# Side-chain changes in a minibinder against a BrnT family toxin

The target is a bacterial BrnT family toxin.

Target sequence: MAITYDFAKSVKNVDQRGLSFGLVHRFDWDSALILVDNRREYNEARYQALGTIENRLHMLVFTMRGDDIRVISLRKANGREKARYEEARPRID

Starting minibinder sequence: SIKEKHSKLNVEEKYLLEILAAKYYSLVRSGGKSKKIRREIRAVLKKIGKKGRALAKLIKELLKRPEDYTPEEVIEKMLETYLAAQ

Here is the predicted structure of the unmutated complex.
């Protein structure tokens, strides 16, 4: 599984949010909550993932190209998304 | 192409050039006058090391007429300069 992205869009995201798309290499997929975007006007299915990068929860939007991930957007998770993530986690007793 | 040149960089090089490009745009938006942003750019160039001198020269040239370059052109020039520098 490779991570791909548009370099210029990553630069814009660093400019606007301080986050390089390259940080997705550090994304914790094993603990992530994956959501499918069912809007039919897209040519490719979009996915959303709530997962941690360096102990901070992020919202990642991506598409699949074969087995590779193409990053569309990356930002820090908001309060609702944090709550959704914590609610979905398995309980550990 | 940008994709081909970008693929030649390791993760840290990609990160530093992305930060440099983003701060260049911030400087352009400030009218080229922000001392804070210029200091931040110098700090990134220092982290880049020996190749930072060539990138500093490029940035000075770009700032003469920033409207002459698209974001894609700026990014490609930074990649070319980095890869060509010693």
């Amino acid at each position: 599984m490779a991570i791909t992205y548009d370099f210029a869009k990553s630069v814009k995201n660093v400019d606007q949010r301080g986050l390089s798309f390259g940080l997705v290499h550090r994304f914790d997929w094993d603990s992530a909550l994956i959501l499918v975007d069912n809007r039919r006007e897209y040519n490719e299915a979009r996915y959303q993932a709530l997962g941690t990068i360096e102990n901070r929860l992020h919202m990642l939007v991506f598409t699949m190209r074969g087995d590779d991930i193409r990053v569309i957007s990356l930002r820090k998770a908001n309060g609702r998304e944090k709550a959704r993530y914590e609610e979905a986690r398995p309980r550990i007793d | 192409s940008i994709k081909e040149k970008h693929s030649k960089l390791n993760v840290e090089e990609k990160y530093l050039l992305e930060i440099l490009a983003a701060k260049y745009y911030s400087l352009v938006r400030s009218g080229g006058k922000s001392k804070k942003i210029r200091r931040e750019i110098r700090a990134v160039l220092k982290k880049i090391g020996k190749k930072g001198r060539a990138l500093a020269k490029l940035i000075k040239e770009l700032l003469k007429r920033p409207e002459d370059y698209t974001p894609e052109e700026v990014i490609e020039k930074m990649l070319e300069t980095y890869l060509a520098a010693q």

Every gain, loss and unchanged result below, like every structure, comes from computation rather than measurement.

## 1. What does Y25S do in the binder's second helix?

Y25S is predicted to improve binding. The binder's Tyr25 rests against target Val11, whereas the much smaller serine forms a hydrogen bond with target Asp15. A short polar side chain may suit the space beside this carboxylate better than a bulky ring does. This variant becomes the working design.

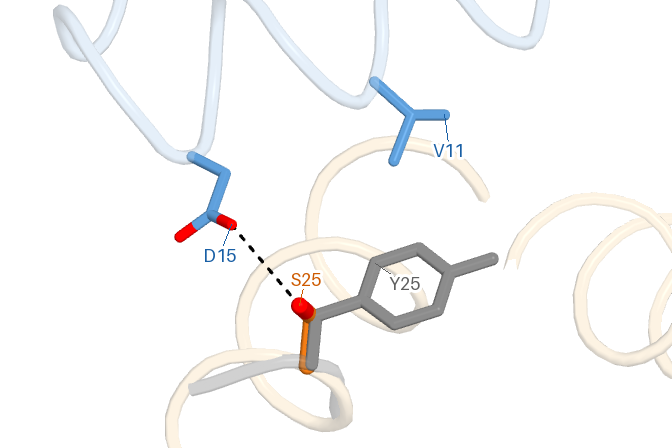
Y25S with target Val11 and Asp15, showing the old side chain in gray, the new one in orange and target residues in blue. Dashes in these pictures mark polar contacts in a single prediction; the discussion ignores those that don't recur across predictions.

## 2. How does R29K, one positive charge for another, fare?

Predicted affinity is lower than for the working design. Arg29, on binder helix 2, makes a salt bridge with target Asp15, and the lysine variant cannot be placed reliably. Charge alone seems insufficient: arginine reaches farther, and its flat guanidinium group can engage both oxygens of a carboxylate. Arg29 stays.

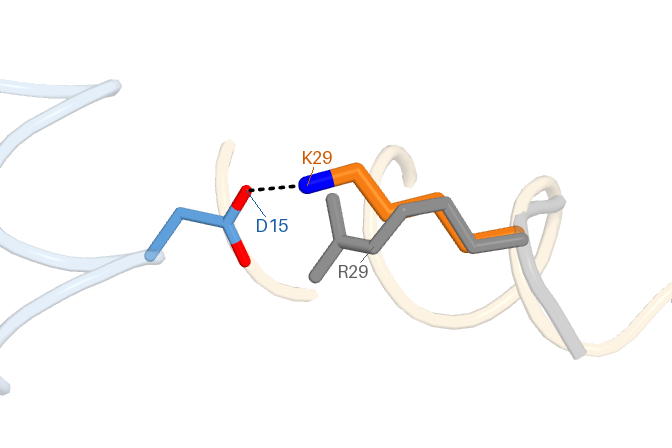
The R29K mutation beside target Asp15.

## 3. What happens when L79D puts an acid in helix 5?

L79D is predicted to be severely damaging and is dropped. The binder's Leu79 packs against target Phe7, while the aspartate variant has no dependable binding geometry. The likely cost is twofold: a hydrophobic contact disappears, and a charge that prefers water arrives next to a nonpolar ring.

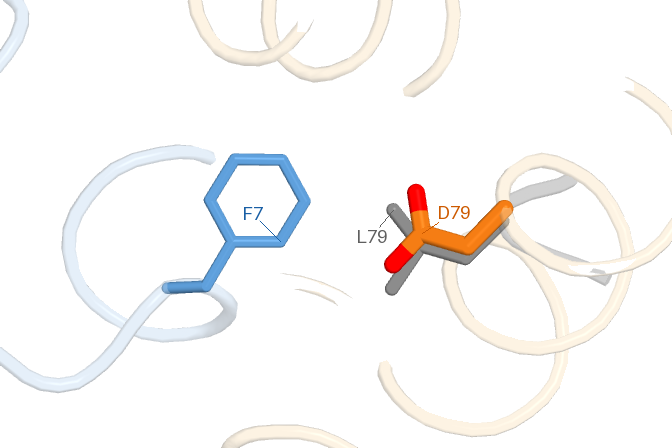
L79D laid onto the earlier design's pose, with target Phe7.

## 4. What comes of shortening an acid with E18D?

Predicted affinity falls sharply. Glu18, on binder helix 2, hydrogen-bonds to target Ser10 and Ser20 and lies against target Phe7 and Val11. With aspartate, the arrangement of the complex becomes uncertain. The charge is the same, but a side chain one carbon shorter probably cannot reach the same partners. Glu18 is retained.

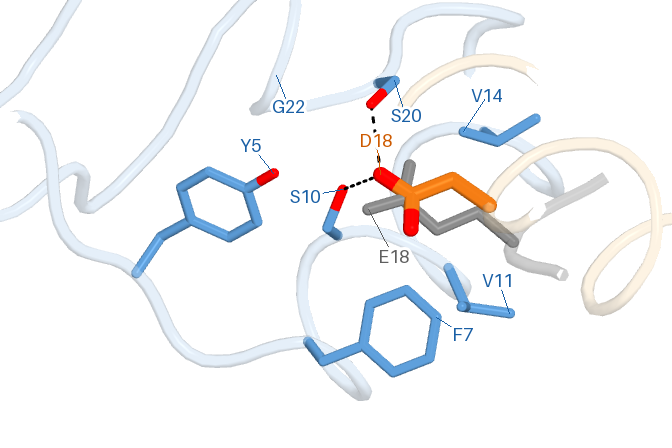
E18D among target residues including Phe7, Ser10, Val11 and Ser20.

## 5. How does the binder respond to A22R?

This mutation is predicted to impair binding greatly and is not kept. Ala22, on binder helix 2, sets its methyl group against target Val14 and Asp15. Arginine could in principle pair with that aspartate, but no convincing complex emerges. The two helices may lie too close here to admit a long side chain.

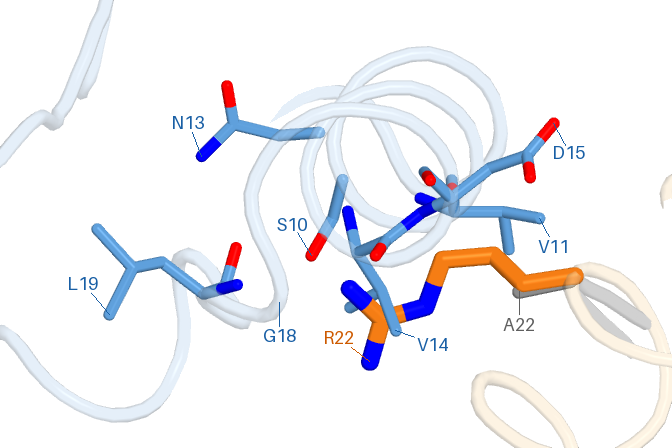
A22R overlaid on the earlier design's pose, with nearby target residues including Val11, Val14 and Asp15.

## 6. And what about A22F?

A22F is also predicted to diminish binding steeply. Phenylalanine is nonpolar, like target Val14, yet the alanine's close contact gives way to an unresolved interface. A charged and an uncharged large residue both fare badly, which points to size as the problem. The binder keeps Ala22.

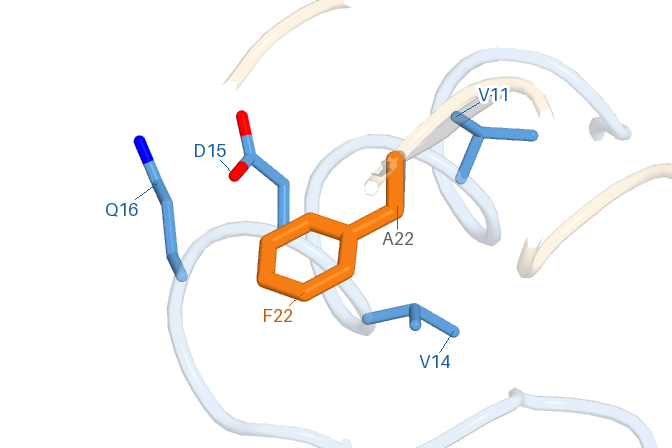
A22F laid onto the earlier design's pose, with target Val11, Val14, Asp15 and Gln16.

## 7. What is the effect of R29Y?

The tyrosine variant has lower predicted affinity and is set aside. Its hydroxyl can donate a hydrogen bond, but a neutral ring cannot reproduce the salt bridge from binder Arg29 to target Asp15. That loss is a plausible cause, although the model is too uncertain to show what tyrosine does instead.

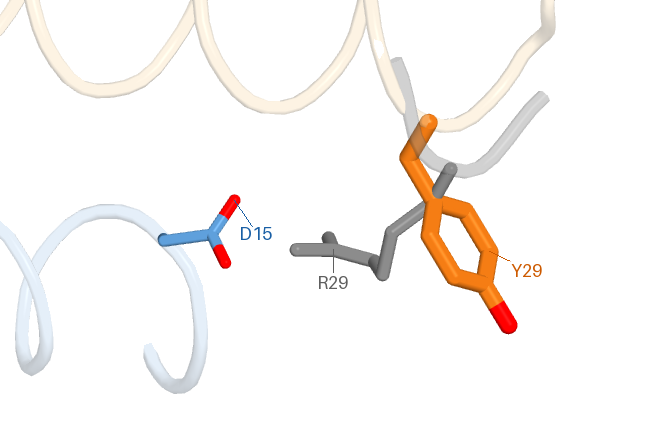
R29Y shown with target Asp15.

## 8. What follows from removing a hydroxyl with Y82F?

Y82F is predicted to be tolerated, leaving binding about the same. Neither tyrosine nor phenylalanine at this position in binder helix 5 touches the target consistently, so the hydroxyl appears to matter little to the interface. The working design keeps Tyr82.

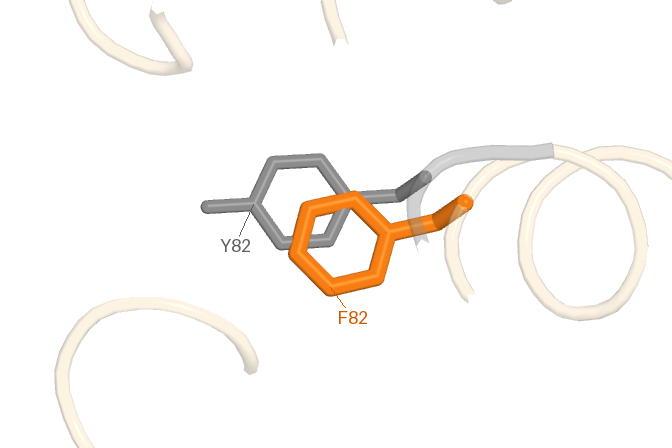
Y82F, with no target residue near enough to be drawn.

## 9. How does E18V change the picture?

Valine is predicted to be highly damaging, and the mutation is discarded. It cannot make the hydrogen bonds that binder Glu18 forms with target Ser10 and Ser20, and the variant finds no clear seat on the target. Valine also branches close to the backbone, which may suit the helix less well.

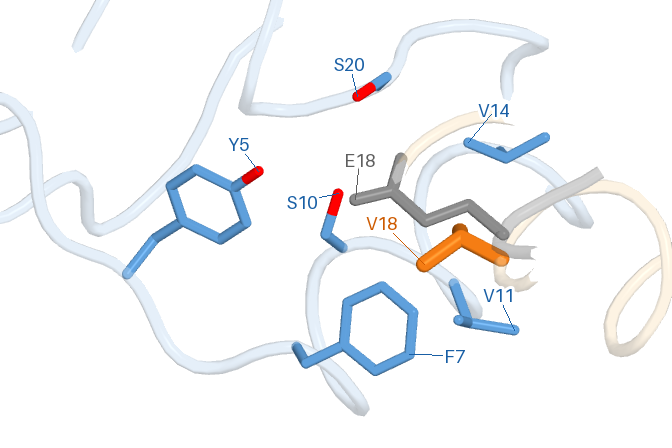
E18V superimposed on the earlier design's pose, with target Tyr5, Phe7, Ser10, Val11, Val14 and Ser20.

## 10. Where does R29F leave the design?

Predicted affinity is far lower, so binder Arg29 remains. Phenylalanine offers target Asp15 neither a charge nor a hydrogen bond in place of the salt bridge, and no trustworthy geometry results. Lysine and tyrosine each retain some polar character, which may be why their penalties are milder.

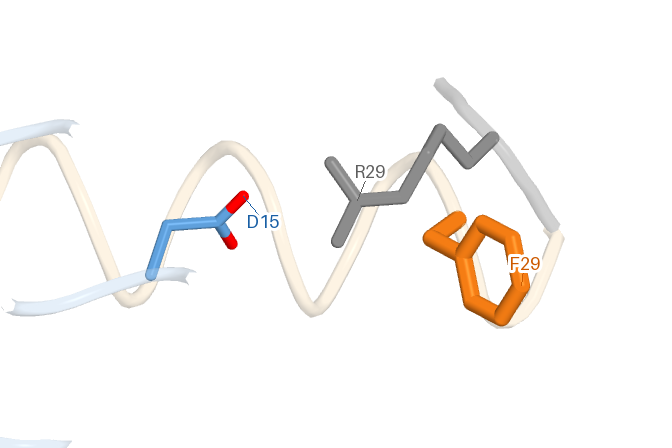
R29F next to target Asp15.

## 11. What does an arginine bring in S26R?

Predicted binding is essentially unchanged. Ser26, on binder helix 2, hydrogen-bonds to target Asp15, while arginine makes both a salt bridge with that residue and a hydrogen bond to its backbone. The richer contacts bring no clear benefit, perhaps because ordering a long, flexible side chain offsets them. Ser26 stays.

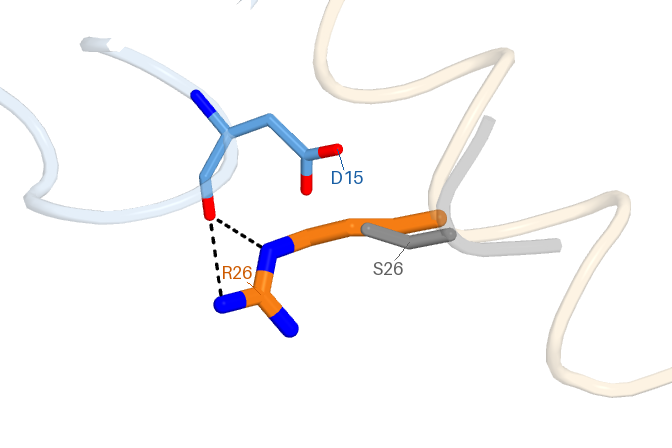
The S26R mutation with target Asp15.

## 12. How does R42K play out in helix 3?

R42K is predicted to be neutral and is not carried forward. Neither side chain at binder position 42 has a persistent target contact. The same swap is costly at binder position 29, a reminder that how conservative a mutation is depends on its surroundings.

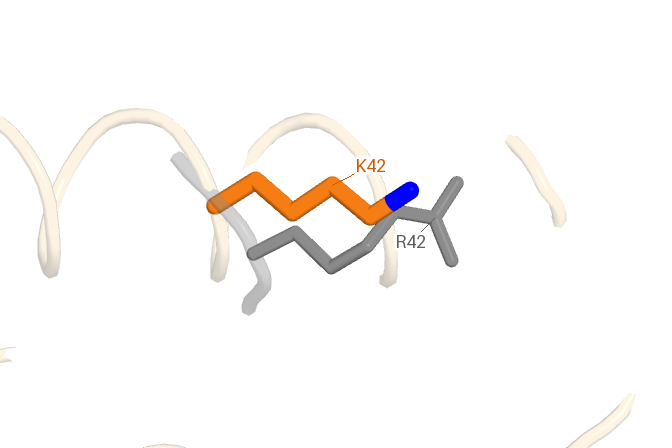
R42K, with no target residue within drawing distance.

## 13. What does T70S do in a binder loop?

Predicted affinity stays about level. Serine keeps threonine's hydroxyl and sheds its methyl group, and neither residue engages the target steadily, so there seems to be little for the interface to gain or lose. The working design retains Thr70.

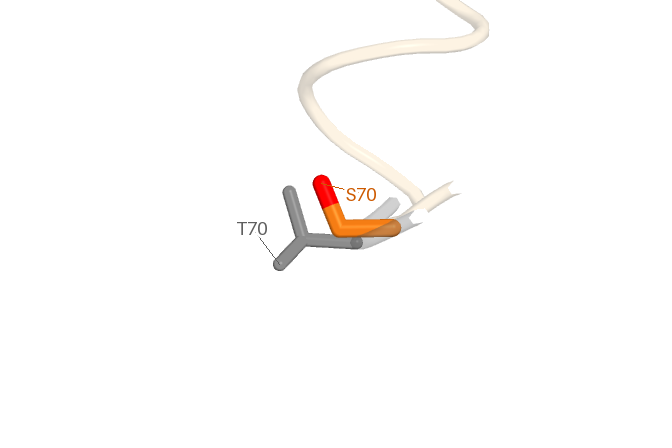
T70S, with no target residue close enough to appear.

## 14. What is the result of I75W?

I75W is predicted to impair binding severely and is rejected. Ile75, on binder helix 5, nestles against target Phe7, Ala8 and Val11, whereas the tryptophan variant has no well-defined bound position. This patch is hydrophobic, but a broad, rigid indole is probably more than it can accommodate.

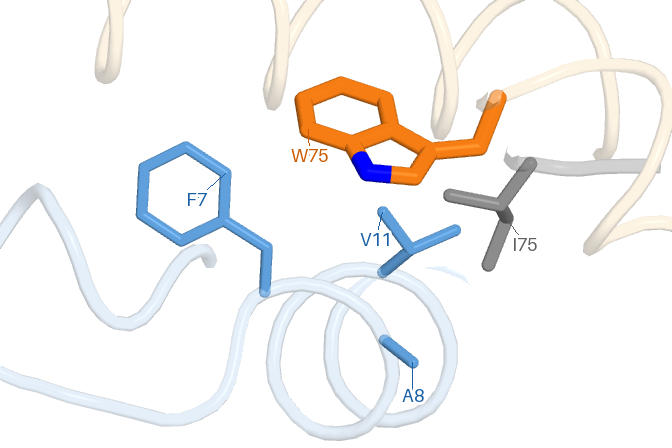
I75W facing target Phe7, Ala8 and Val11.

## 15. How does leucine compare with glutamate in E18L?

Predicted affinity is much lower, and binder Glu18 stays. Leucine suits helices and might pack against target Phe7 and Val11, but it cannot hydrogen-bond to target Ser10 or Ser20, and the modelled complex is unreliable. Together with the aspartate and valine variants, this suggests that the position needs both glutamate's reach and its polar tip.

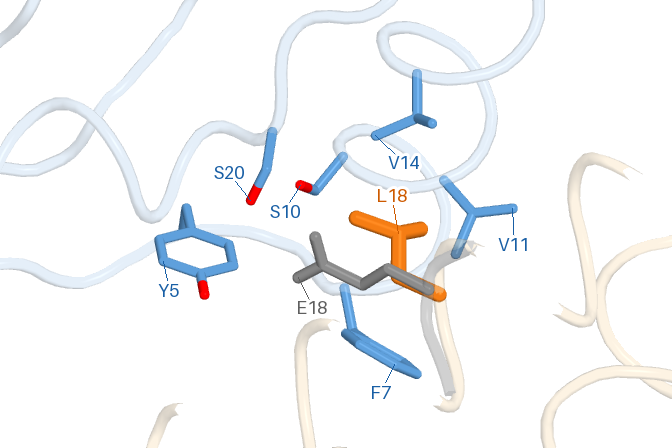
E18L laid onto the earlier design's pose, with target residues including Phe7, Ser10, Val11 and Ser20.

## 16. What happens when I75V trims away one carbon?

I75V is predicted to diminish binding. The binder's Ile75 spans target Phe7, Ala8 and Val11, but valine keeps only the contact with Phe7. The smaller residue apparently leaves part of the hydrophobic patch uncovered, and isoleucine is kept.

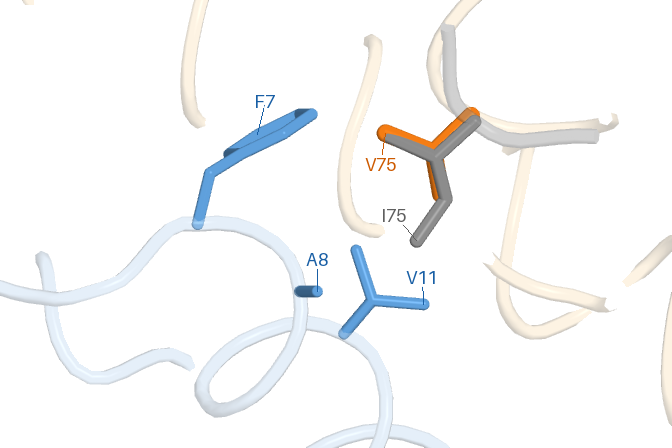
I75V alongside target Phe7, Ala8 and Val11.

## 17. How does the design fare with L79W?

Tryptophan is predicted to be very damaging here, so the binder keeps Leu79. Leucine lies against target Phe7, and although two aromatic side chains can pack well together, this variant yields no credible bound structure. With aspartate also faring poorly, the site seems to prefer a nonpolar residue of moderate size.

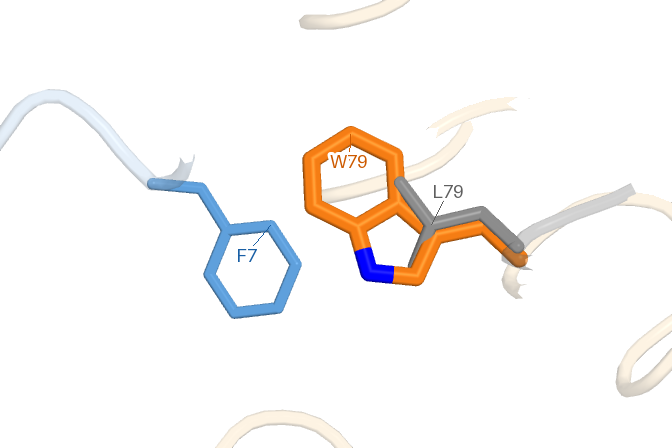
L79W overlaid on the earlier design's pose, with target Phe7.

## 18. What does H6S do in the first helix?

H6S is predicted to boost binding greatly, and it joins Y25S in the working design. The binder's His6 touches target Tyr5 and Phe7, while serine touches only Phe7. Elsewhere, binder Lys14 gains a contact with target Phe7, and binder Ser25 and Ser26 lose their hydrogen bonds to target Asp15.

Removing the histidine ring may let the binder settle more closely around target Phe7. Still, the contacts alone do not explain so large a gain.

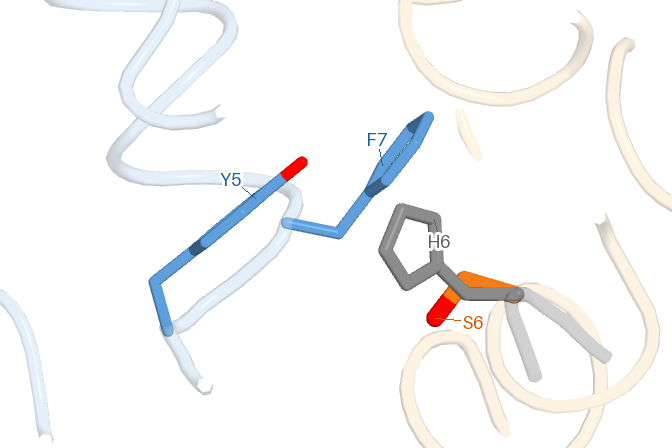
H6S with target Tyr5 and Phe7.

## 19. What difference does I75M make?

Predicted affinity is far lower than for the new working design, and the mutation is not adopted. Methionine touches target Phe7, Ala8 and Val11 just as isoleucine does, but binder Lys14 loses its contact with target Phe7. The flexible, unbranched chain may hold this region less precisely, though the contacts only partly account for the drop.

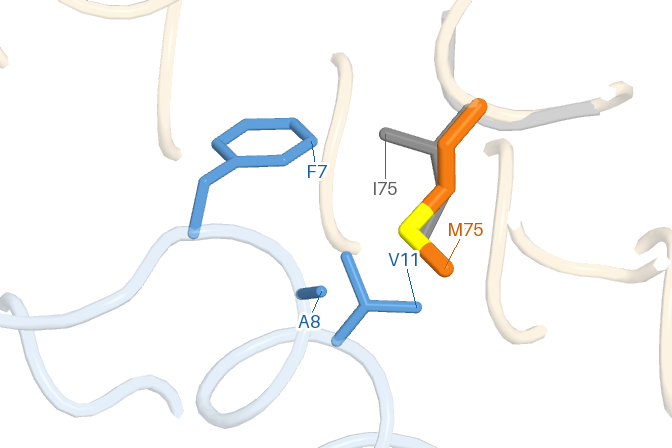
I75M against target Phe7, Ala8 and Val11.

## What this target wants from a binder

The best design overall carries H6S and Y25S. Its predicted binding is far better than that of the starting design, and its interface is modelled with confidence.

Final sequence: SIKEKSSKLNVEEKYLLEILAAKYSSLVRSGGKSKKIRREIRAVLKKIGKKGRALAKLIKELLKRPEDYTPEEVIEKMLETYLAAQ

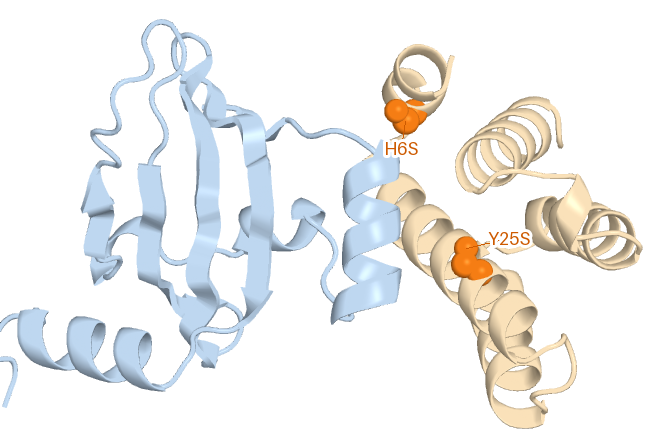
The whole final complex, with the target in pale blue, the binder in pale orange and the side chains that differ from the start as orange spheres.

The predictions favor close packing around target Phe7, which is touched by binder Ile2, Ser6, Lys14, Glu18, Ile75 and Leu79. Binder position 75 does best with isoleucine, which also covers target Ala8 and Val11; valine, methionine and tryptophan all fall short despite being hydrophobic. Position 79 prefers leucine to an acid or a large ring, and position 6 strongly prefers serine to histidine.

Along binder helix 2, the models favor glutamate at position 18, which in the final complex hydrogen-bonds to target Tyr5, Ser10 and Ser20. They also favor a small alanine at position 22, against target Val14 and Asp15, and arginine at position 29 for its salt bridge to that aspartate. Serine is preferred to tyrosine at position 25, although its hydrogen bond is absent from the final complex. Binder Val11, Tyr15, Ile19 and Ala21 touch target His25, Ser20, Val14 and Val11, respectively, but no variant tests them.

Binder position 26 accepts serine or arginine, and mild changes at positions 42, 70 and 82, which lack steady target contacts, make little predicted difference. What the predictions disfavor is adding bulk at positions 22, 75 or 79, placing an acid at 79, reshaping Ile75, and giving up the reach or charge of Glu18 and Arg29.